The target is a cupin type-2 domain-containing protein from Pseudomonadota.

Target sequence: MTATTGNLLRDVPVHASAEIFADLMEWQAAGRVRIERIVSNGQASAPGFWYDSTDDEWVLVISGSAAVEVDDGTTHTLGAGDWLHLPAHCRHRVARTDAAQPTIWLAIHVSPAAT

Starting binder: QRSLEEKRRQFEEAVESLEAIADRYAVDEDQRRALYLIMGVALDVLARLLFGLGDPPFDESSYPTTREDYEAFLDELRAARQ

In silico complex, binder last:
């Protein structure tokens, strides 16, 4: 792998009508492991929408704010420096993201080994 | 605002959370290498946010790929967070 570098706060898209996802690092070993940057500009999950993934996700808010609702009835309010582990098949949704500034997230996804 | 003690606790809880993921998914040496690297990246970014340590280099060569290097990397982050 060739070394790469970047700045998580540079080139933040603020005109997009939908969340912007960019893979920053990715490895394919027994399963896929990747890091992505997510930029939200006030978007939230549509009513009734729930994510349900086979991957473990570990997500960190770098700047901005968000609320993530988990199917167990809890809601996690996240600001800069707050992280959340979303185990595989943990149903969740983004209840809100900051309306006044972009929310920048770092997300790690770990997939099970391919069969 | 979050106290320094609360930030340290939050950091250590993140360490535990990521290590639990790594333990579940580490099925061979190549996978373990990737998981140590990913944990290094996540914890570096988190530590810099929580403790005001500047921007991360975000460069794969700066991050650990073995257990021994990962433990040393954690010790460096723990030392720098004051």
């Amino acid at each position: 792998m060739t070394a790469t570098t970047g700045n998580l706060l540079r080139d933040v898209p603020v005109h997009a009508s939908a969340e912007i996802f960019a893979d920053l690092m990715e490895w394919q070993a027994a399963g896929r492991v990747r890091i992505e940057r997510i930029v939200s500009n006030g978007q939230a999950s549509a009513p009734g929408f729930w994510y349900d993934s086979t991957d473990d996700e570990w997500v960190l808010v770098i700047s901005g704010s968000a609320a993530v609702e988990v199917d167990d009835g809890t809601t996690h309010t996240l600001g800069a420096g707050d992280w959340l582990h979303l185990p595989a098949h943990c149903r969740h949704r983004v209840a809100r993201t900051d309306a006044a500034q972009p929310t920048i997230w770092l997300a790690i996804h770990v997939s099970p080994a391919a069969t | 605002q979050r106290s320094l003690e609360e930030k340290r606790r939050q950091f250590e809880e993140a360490v535990e959370s990521l290590e639990a993921i790594a333990d579940r998914y580490a099925v061979d040496e190549d996978q373990r290498r990737a998981l140590y690297l990913i944990m290094g990246v996540a914890l570096d970014v988190l530590a810099r946010l929580l403790f005001g340590l500047g921007d991360p280099p975000f460069d794969e060569s700066s991050y650990p790929t073995t257990r021994e290097d990962y433990e040393a990397f954690l010790d460096e982050l723990r030392a720098a967070r004051q």

Nothing here was measured: every structure and every effect on binding is a computer prediction.

## Ile21→Leu

Binder Ile21, in the first helix, rests against the target's Trp58, His85 and Val110, so can its isomer leucine stand in? Predicted binding is much weaker. Leu21 keeps Val110 and reaches Asp56, but leaves both aromatic rings. Since the two side chains are equally large and greasy, the position of the branch probably matters. The starting design remains the template, the best design so far, on which each mutant is built.

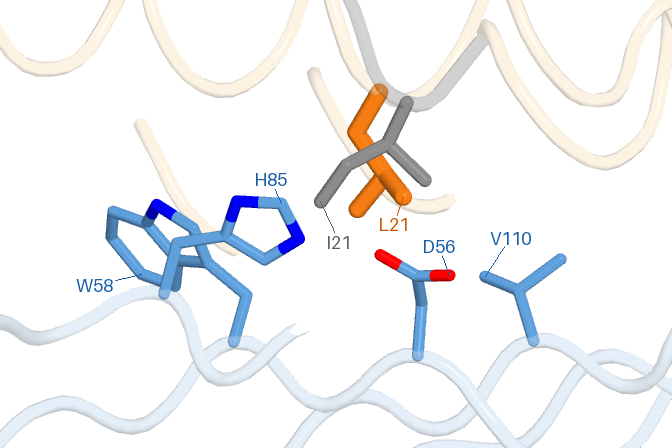
Ile21→Leu beside target Asp56, Trp58, His85 and Val110, with the old side chain gray, the new one orange and target residues blue. Dashes in these pictures mark polar contacts in a single prediction; a bond that most other predictions lack is treated as absent in the text.

## Leu49→Pro

In the binder's second helix, Leu49 lies against target Leu60, Ile62 and Gly81. What does proline do here? It makes predicted binding far weaker, and the binder can no longer be placed reliably. Proline lacks the backbone NH that a helix uses for hydrogen bonding, so it likely distorts the helix as well as shortening a hydrophobic contact.

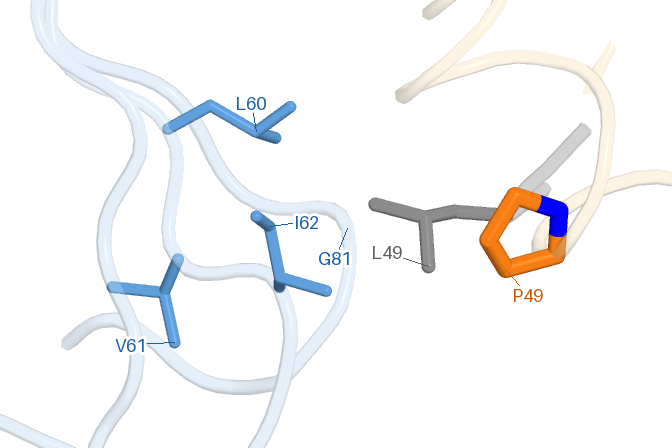
Leu49→Pro with target Leu60, Val61, Ile62 and Gly81.

## Ser17→Ala

Ser17, on the first helix, touches the target's Trp83. Does its hydroxyl matter? With alanine, predicted binding is weaker. Ala17 still meets Trp83, but binder Ile21 slips off target Trp58, while binder Phe58 picks up target Gly6. The hydroxyl may help seat the helix, though the contacts do not show how.

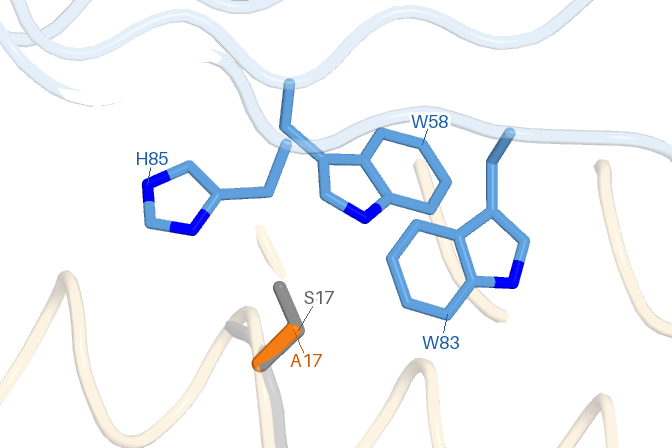
Ser17→Ala near target Trp58, Trp83 and His85.

## Leu46→Phe

How does an aromatic ring fare in place of Leu46, which reaches from the second helix to target Leu60, Gly81 and Trp83? The mutant is predicted to bind much more weakly. Phe46 loses Gly81, binder Gln10 loses its hydrogen bonds to Gly81 and Asp82, and binder Arg2 loses its salt bridge to Asp82. New contacts with target Arg34 and Asn7 do not compensate. The ring's shape probably unsettles the neighboring first helix.

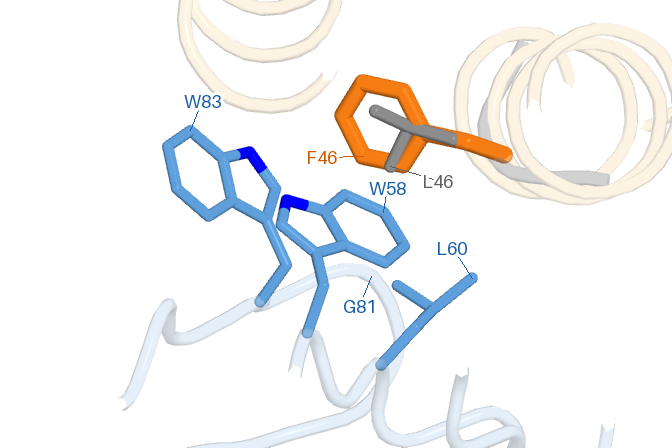
Leu46→Phe among target Trp58, Leu60, Gly81 and Trp83.

## Phe58→Glu

The binder's Phe58 sits in a short strand and leans on target Leu24 and Met25. What if it becomes glutamate? Predicted binding drops sharply. Glu58 finds no lasting partner, and binder Gln31, some way off, loses its hydrogen bonds to the backbone of target Ala30 and Gly31. A carboxylate presumably prefers water to this oily patch, leaving the strand without its anchor.

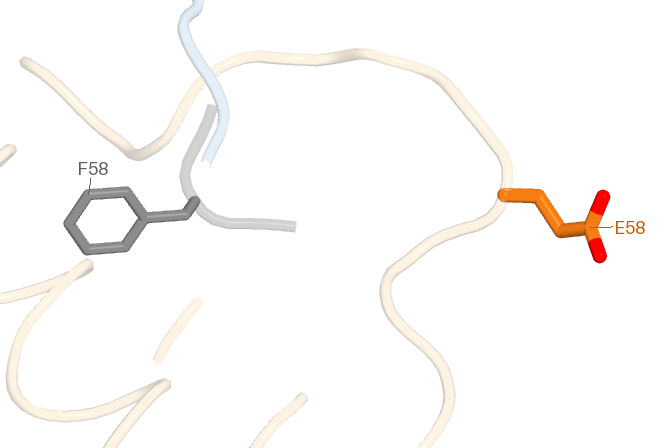
Phe58→Glu, with the old binder overlaid on the new pose and no target residue near enough to draw.

## Ala14→Met

Ala14 faces the target's Trp83 from the first helix. What comes of offering that ring a long, flexible methionine? The result is much weaker predicted binding, with no trustworthy arrangement of the complex. The likely explanation is space: a methyl group lets the helix lie close to the tryptophan, and a longer side chain would push it away.

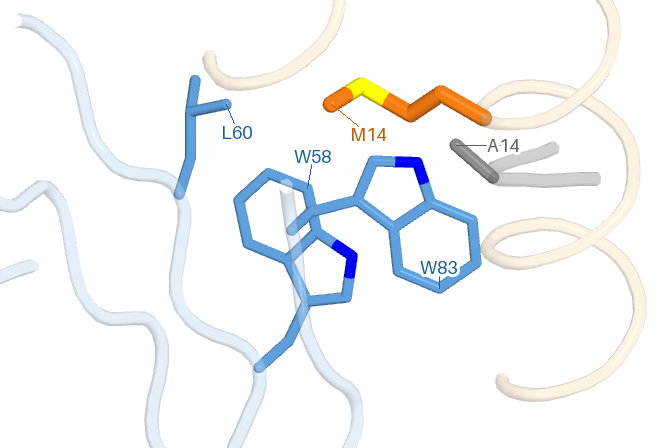
Ala14→Met next to target Trp58, Leu60 and Trp83.

## Val45→Thr

Val45, in the second helix, contacts target Leu8, Leu60 and Leu106. Does it matter if a methyl becomes a hydroxyl? Predicted binding is about the same, and the template keeps valine. Thr45 holds Leu60 and Leu106 but releases Leu8, while binder Asp55 gains a hydrogen bond to target Asn7. Threonine's valine-like shape may be why the added polarity is tolerated.

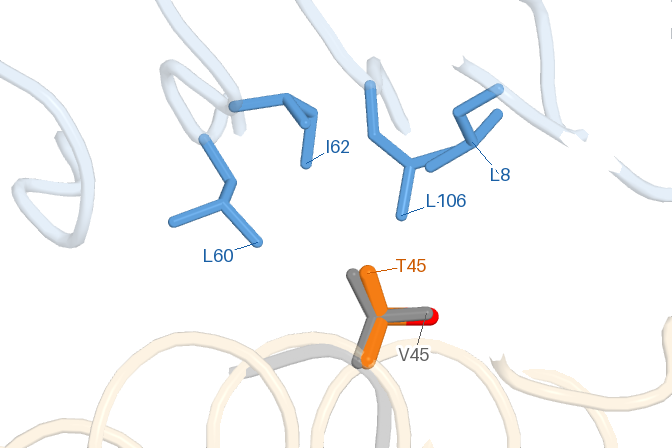
Val45→Thr with target Leu8, Leu60, Ile62 and Leu106.

## Gln10→Ser

Early in the first helix, Gln10 hydrogen-bonds to target Asp82 and the backbone of Gly81, and uses its own backbone to bond to Trp83. What happens when it shrinks to serine? Predicted binding is stronger, and this mutant becomes the template. Ser10 gives up Gly81 and Asp82, keeps the backbone bond and adds a further hydrogen bond to Trp83. Perhaps a short side chain fixes the helix against the tryptophan at less cost in lost flexibility.

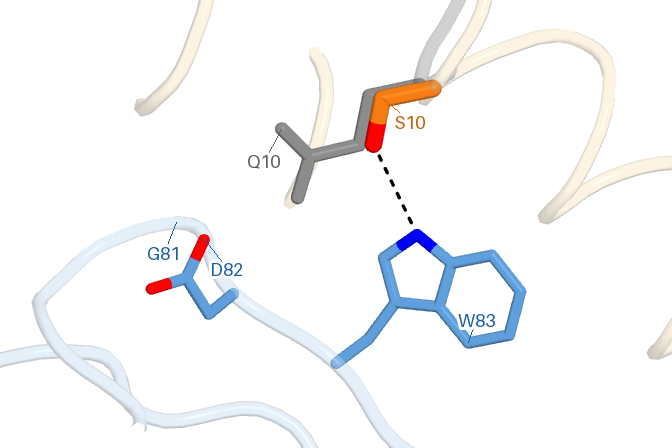
Gln10→Ser beside target Gly81, Asp82 and Trp83.

## Val27→Trp

Val27, in the loop between the binder's helices, only grazes target Ala30. What would tryptophan make of this spot? Binding is predicted to be far weaker, and the model cannot settle on a placement. So faint an original contact explains little, but the bulky ring may crowd the target or disturb the binder's own turn.

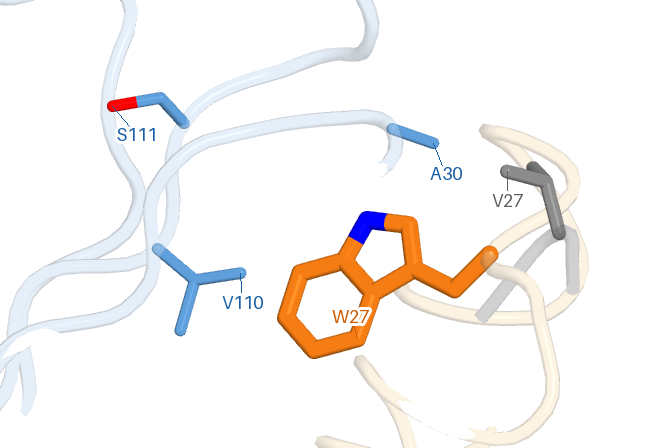
Val27→Trp, with the mutant overlaid on the template's pose near target Ala30, Val110 and Ser111.

## Leu35→Arg

Can arginine, with its long hydrocarbon stem, replace the second helix's Leu35 against target Val33 and Val110? This mutation greatly weakens predicted binding. Arg35 makes no persistent contact with the target. The valines offer nothing to pair with a positive charge, which probably keeps the side chain from settling there.

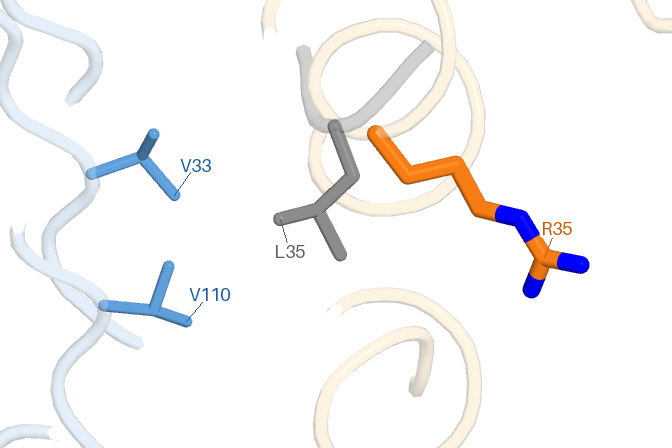
Leu35→Arg with target Val33 and Val110.

## Tyr25→Leu

At the end of the first helix, Tyr25 hydrogen-bonds to target Asp56 and also lies against it, Val110, Ser111 and Pro112. Is a plain hydrophobic residue enough? With leucine, predicted binding is much weaker and the binder's position becomes uncertain. Leucine has neither the broad ring nor the hydroxyl, and this mutant cannot tell us which is missed more.

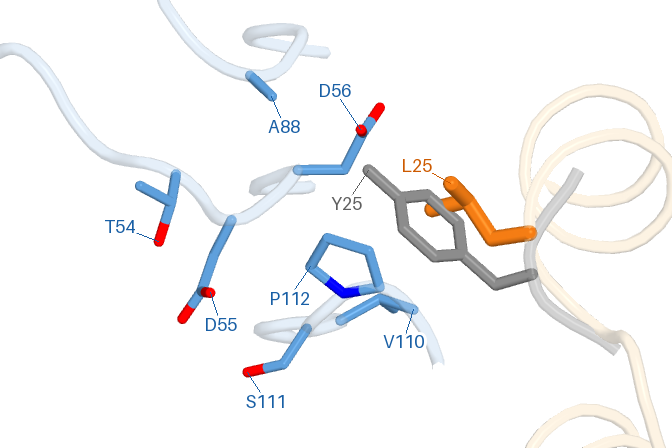
Tyr25→Leu near target Asp56, Val110, Ser111 and Pro112.

## Ile21→Ser

In the current template, binder Ile21 touches target Asp56, Trp58, His85 and Val110. How does small, polar serine compare? Far weaker binding is predicted, and no dependable pose emerges. Serine would leave this largely hydrophobic site underfilled. Taken with the leucine mutant, that suggests the site needs both isoleucine's bulk and its shape.

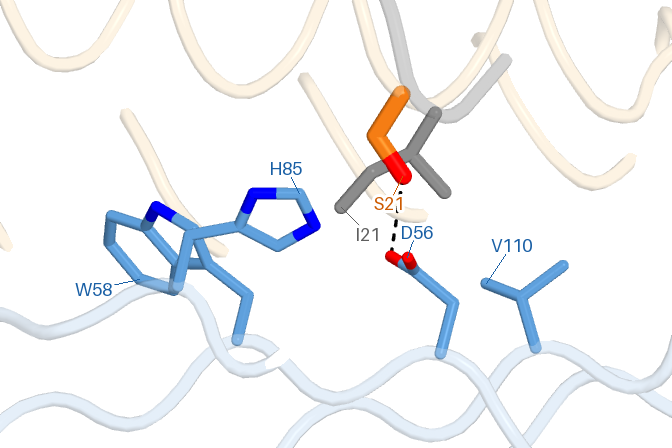
Ile21→Ser among target Asp56, Trp58, His85 and Val110.

## Ile38→Asn

Ile38 projects from the second helix into a cluster formed by target Trp27, Val33, Ile35 and Ile108. Can an amide of similar size do the job? Predicted binding weakens greatly. Asn38 retains Val33 and Ile108 but loses Trp27 and Ile35, and a new hydrogen bond from binder Phe58's backbone to target Thr5 does not make up for it. Burying an amide among nonpolar side chains is probably costly.

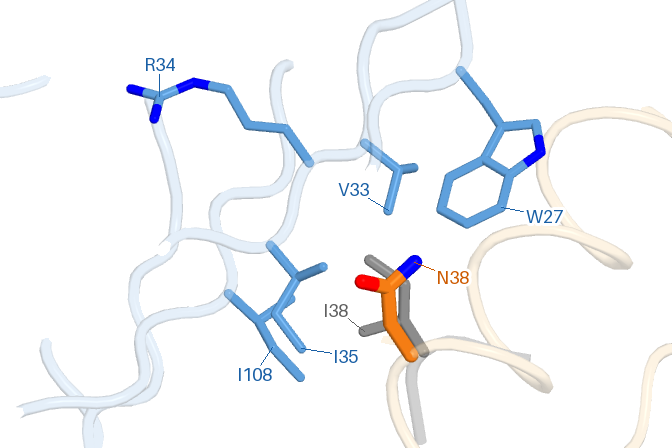
Ile38→Asn with target Trp27, Val33, Arg34, Ile35 and Ile108.

## Leu50→Gln

Near the end of the second helix, Leu50 touches just Gly81 on the target. What follows if it becomes glutamine? The prediction is much weaker binding. Gln50 loses its hold and the whole binder shifts: its Glu13 leaves target Trp83, and its Ala34 and Leu35 leave Val33, while its Phe11, Ala14 and Leu18 find new partners. Leucine may hold the binder in register by covering the surface that glycine leaves open.

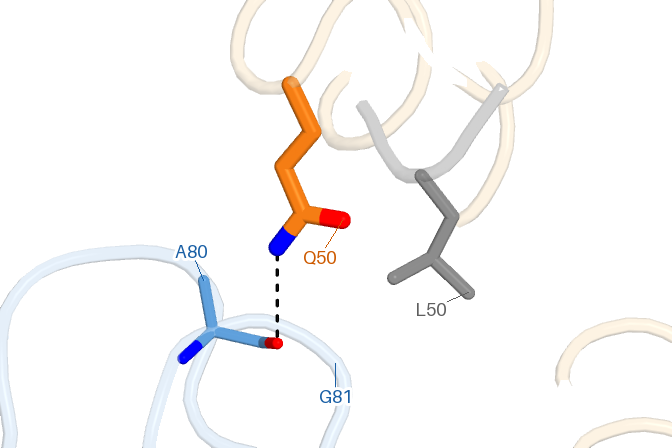
Leu50→Gln near target Ala80 and Gly81, with the old binder overlaid on the new pose.

## Leu46→Ile

Back at binder Leu46, against target Leu60, Gly81 and Trp83, what if we keep the size and move the branch? Isoleucine leaves predicted binding far weaker. Ile46 touches Trp58 and Leu60 but misses Gly81 and Trp83. Binder Ser10 and Glu13 also part from Trp83, although Ser17 and Pro56 gain contacts. Like phenylalanine, isoleucine loses Gly81 and disrupts bonds at position 10, so leucine's shape seems to help both helices sit properly.

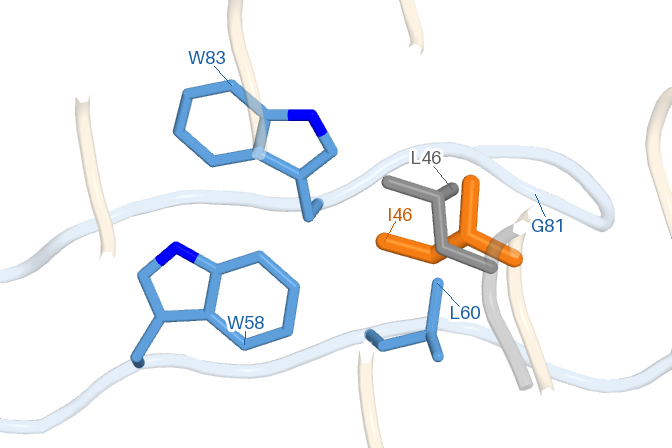
Leu46→Ile among target Trp58, Leu60, Gly81 and Trp83.

## Pro56→Lys

Pro56, in the loop before the binder's strand, has no consistent contact with the target. Does lysine change anything? Predicted binding is essentially unchanged, and proline stays in the template. Lys56 finds no partner either, and binder Phe58 loses target Leu24. The charge can probably remain in water at little cost.

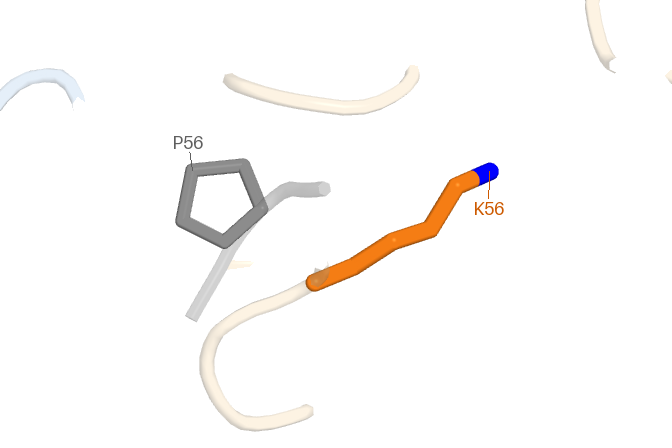
Pro56→Lys, with no target residue near enough to draw.

## Gln31→Val

At the start of the second helix, Gln31 touches target Ala29 and hydrogen-bonds to the backbone of Gly31. How does valine do against this loop? The mutant shows much weaker predicted binding, and its position on the target is in doubt. Valine's side chain is short, cannot hydrogen-bond and suits helices less well, and any of these could contribute.

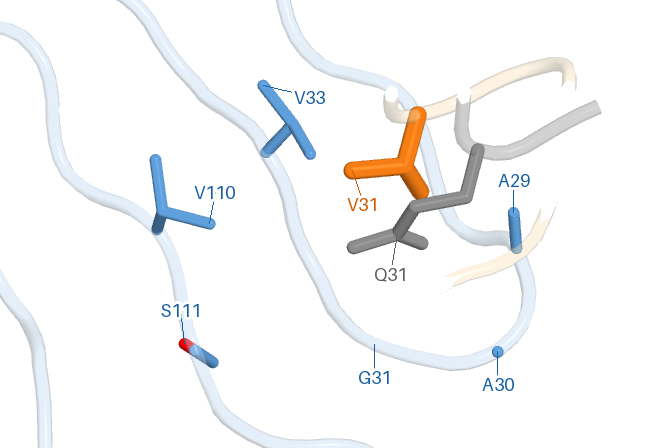
Gln31→Val, with the mutant overlaid on the template's pose near target Ala29, Ala30 and Gly31.

## Pro57→Thr

Pro57, in the binder's strand, makes no lasting contact with the target. What does threonine do in its place? It strengthens predicted binding, and the mutation is carried forward. Thr57 lies against target Asn7, and binder Asp55 hydrogen-bonds to that same residue. Binder Pro56 now touches target Leu8 and forms a backbone-to-backbone hydrogen bond with it. Threonine favors extended chains, so it probably lets this segment pair with the target's N-terminal strand.

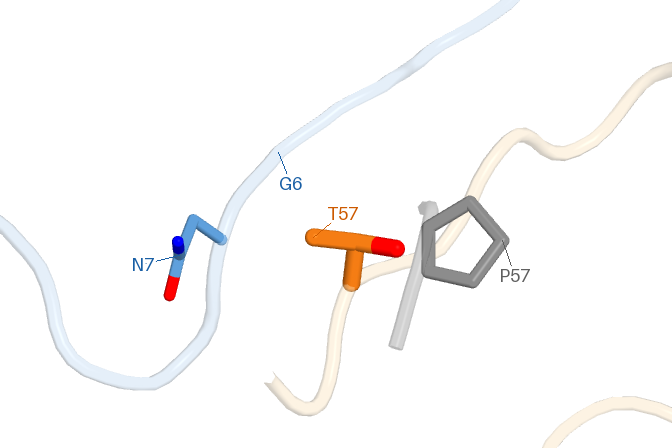
Pro57→Thr beside target Gly6 and Asn7.

## What the target wants

The best design overall carries Gln10→Ser and Pro57→Thr. Its predicted binding is much stronger than that of the starting design, and its interface is modelled with confidence.

Final binder: QRSLEEKRRSFEEAVESLEAIADRYAVDEDQRRALYLIMGVALDVLARLLFGLGDPTFDESSYPTTREDYEAFLDELRAARQ

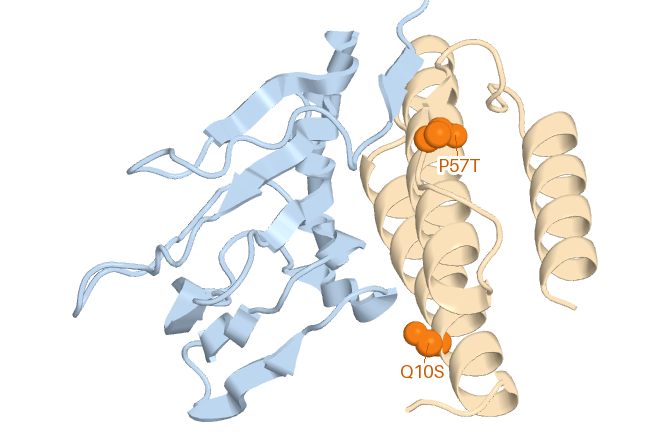
The final complex, with the target pale blue, the binder pale orange and the side chains that differ from the start as orange spheres.

The predictions favor a closely fitted hydrophobic core. On the binder, that means Ile21 against target Trp58 and His85, Leu35 against Val33 and Val110, Ile38 in the Trp27 cluster, and Leu46, Leu49 and Leu50 over the surface around Leu60 and Gly81. Facing the target's Trp83, they favor small side chains: Ser10, Ala14 and Ser17.

At the edges, they favor polar groups with definite partners, such as binder Tyr25 with target Asp56 and binder Gln31 with the backbone near target Gly31. They also favor an extended segment along the target's N-terminus, with threonine at binder position 57 and Phe58 resting on target Leu24 and Met25. In the final model, the backbones of binder Pro56, Phe58 and Glu60 bond to those of target Leu8, Gly6 and Thr4.

What they disfavor is charge or polarity on the core contacts (threonine at 45 being a tolerated exception), proline at 49 or 57, and extra bulk at 14 or 27. Even swapping leucine and isoleucine at binder positions 21 or 46 is predicted to weaken binding greatly, so side chains there need to match the target in shape as well as in chemistry.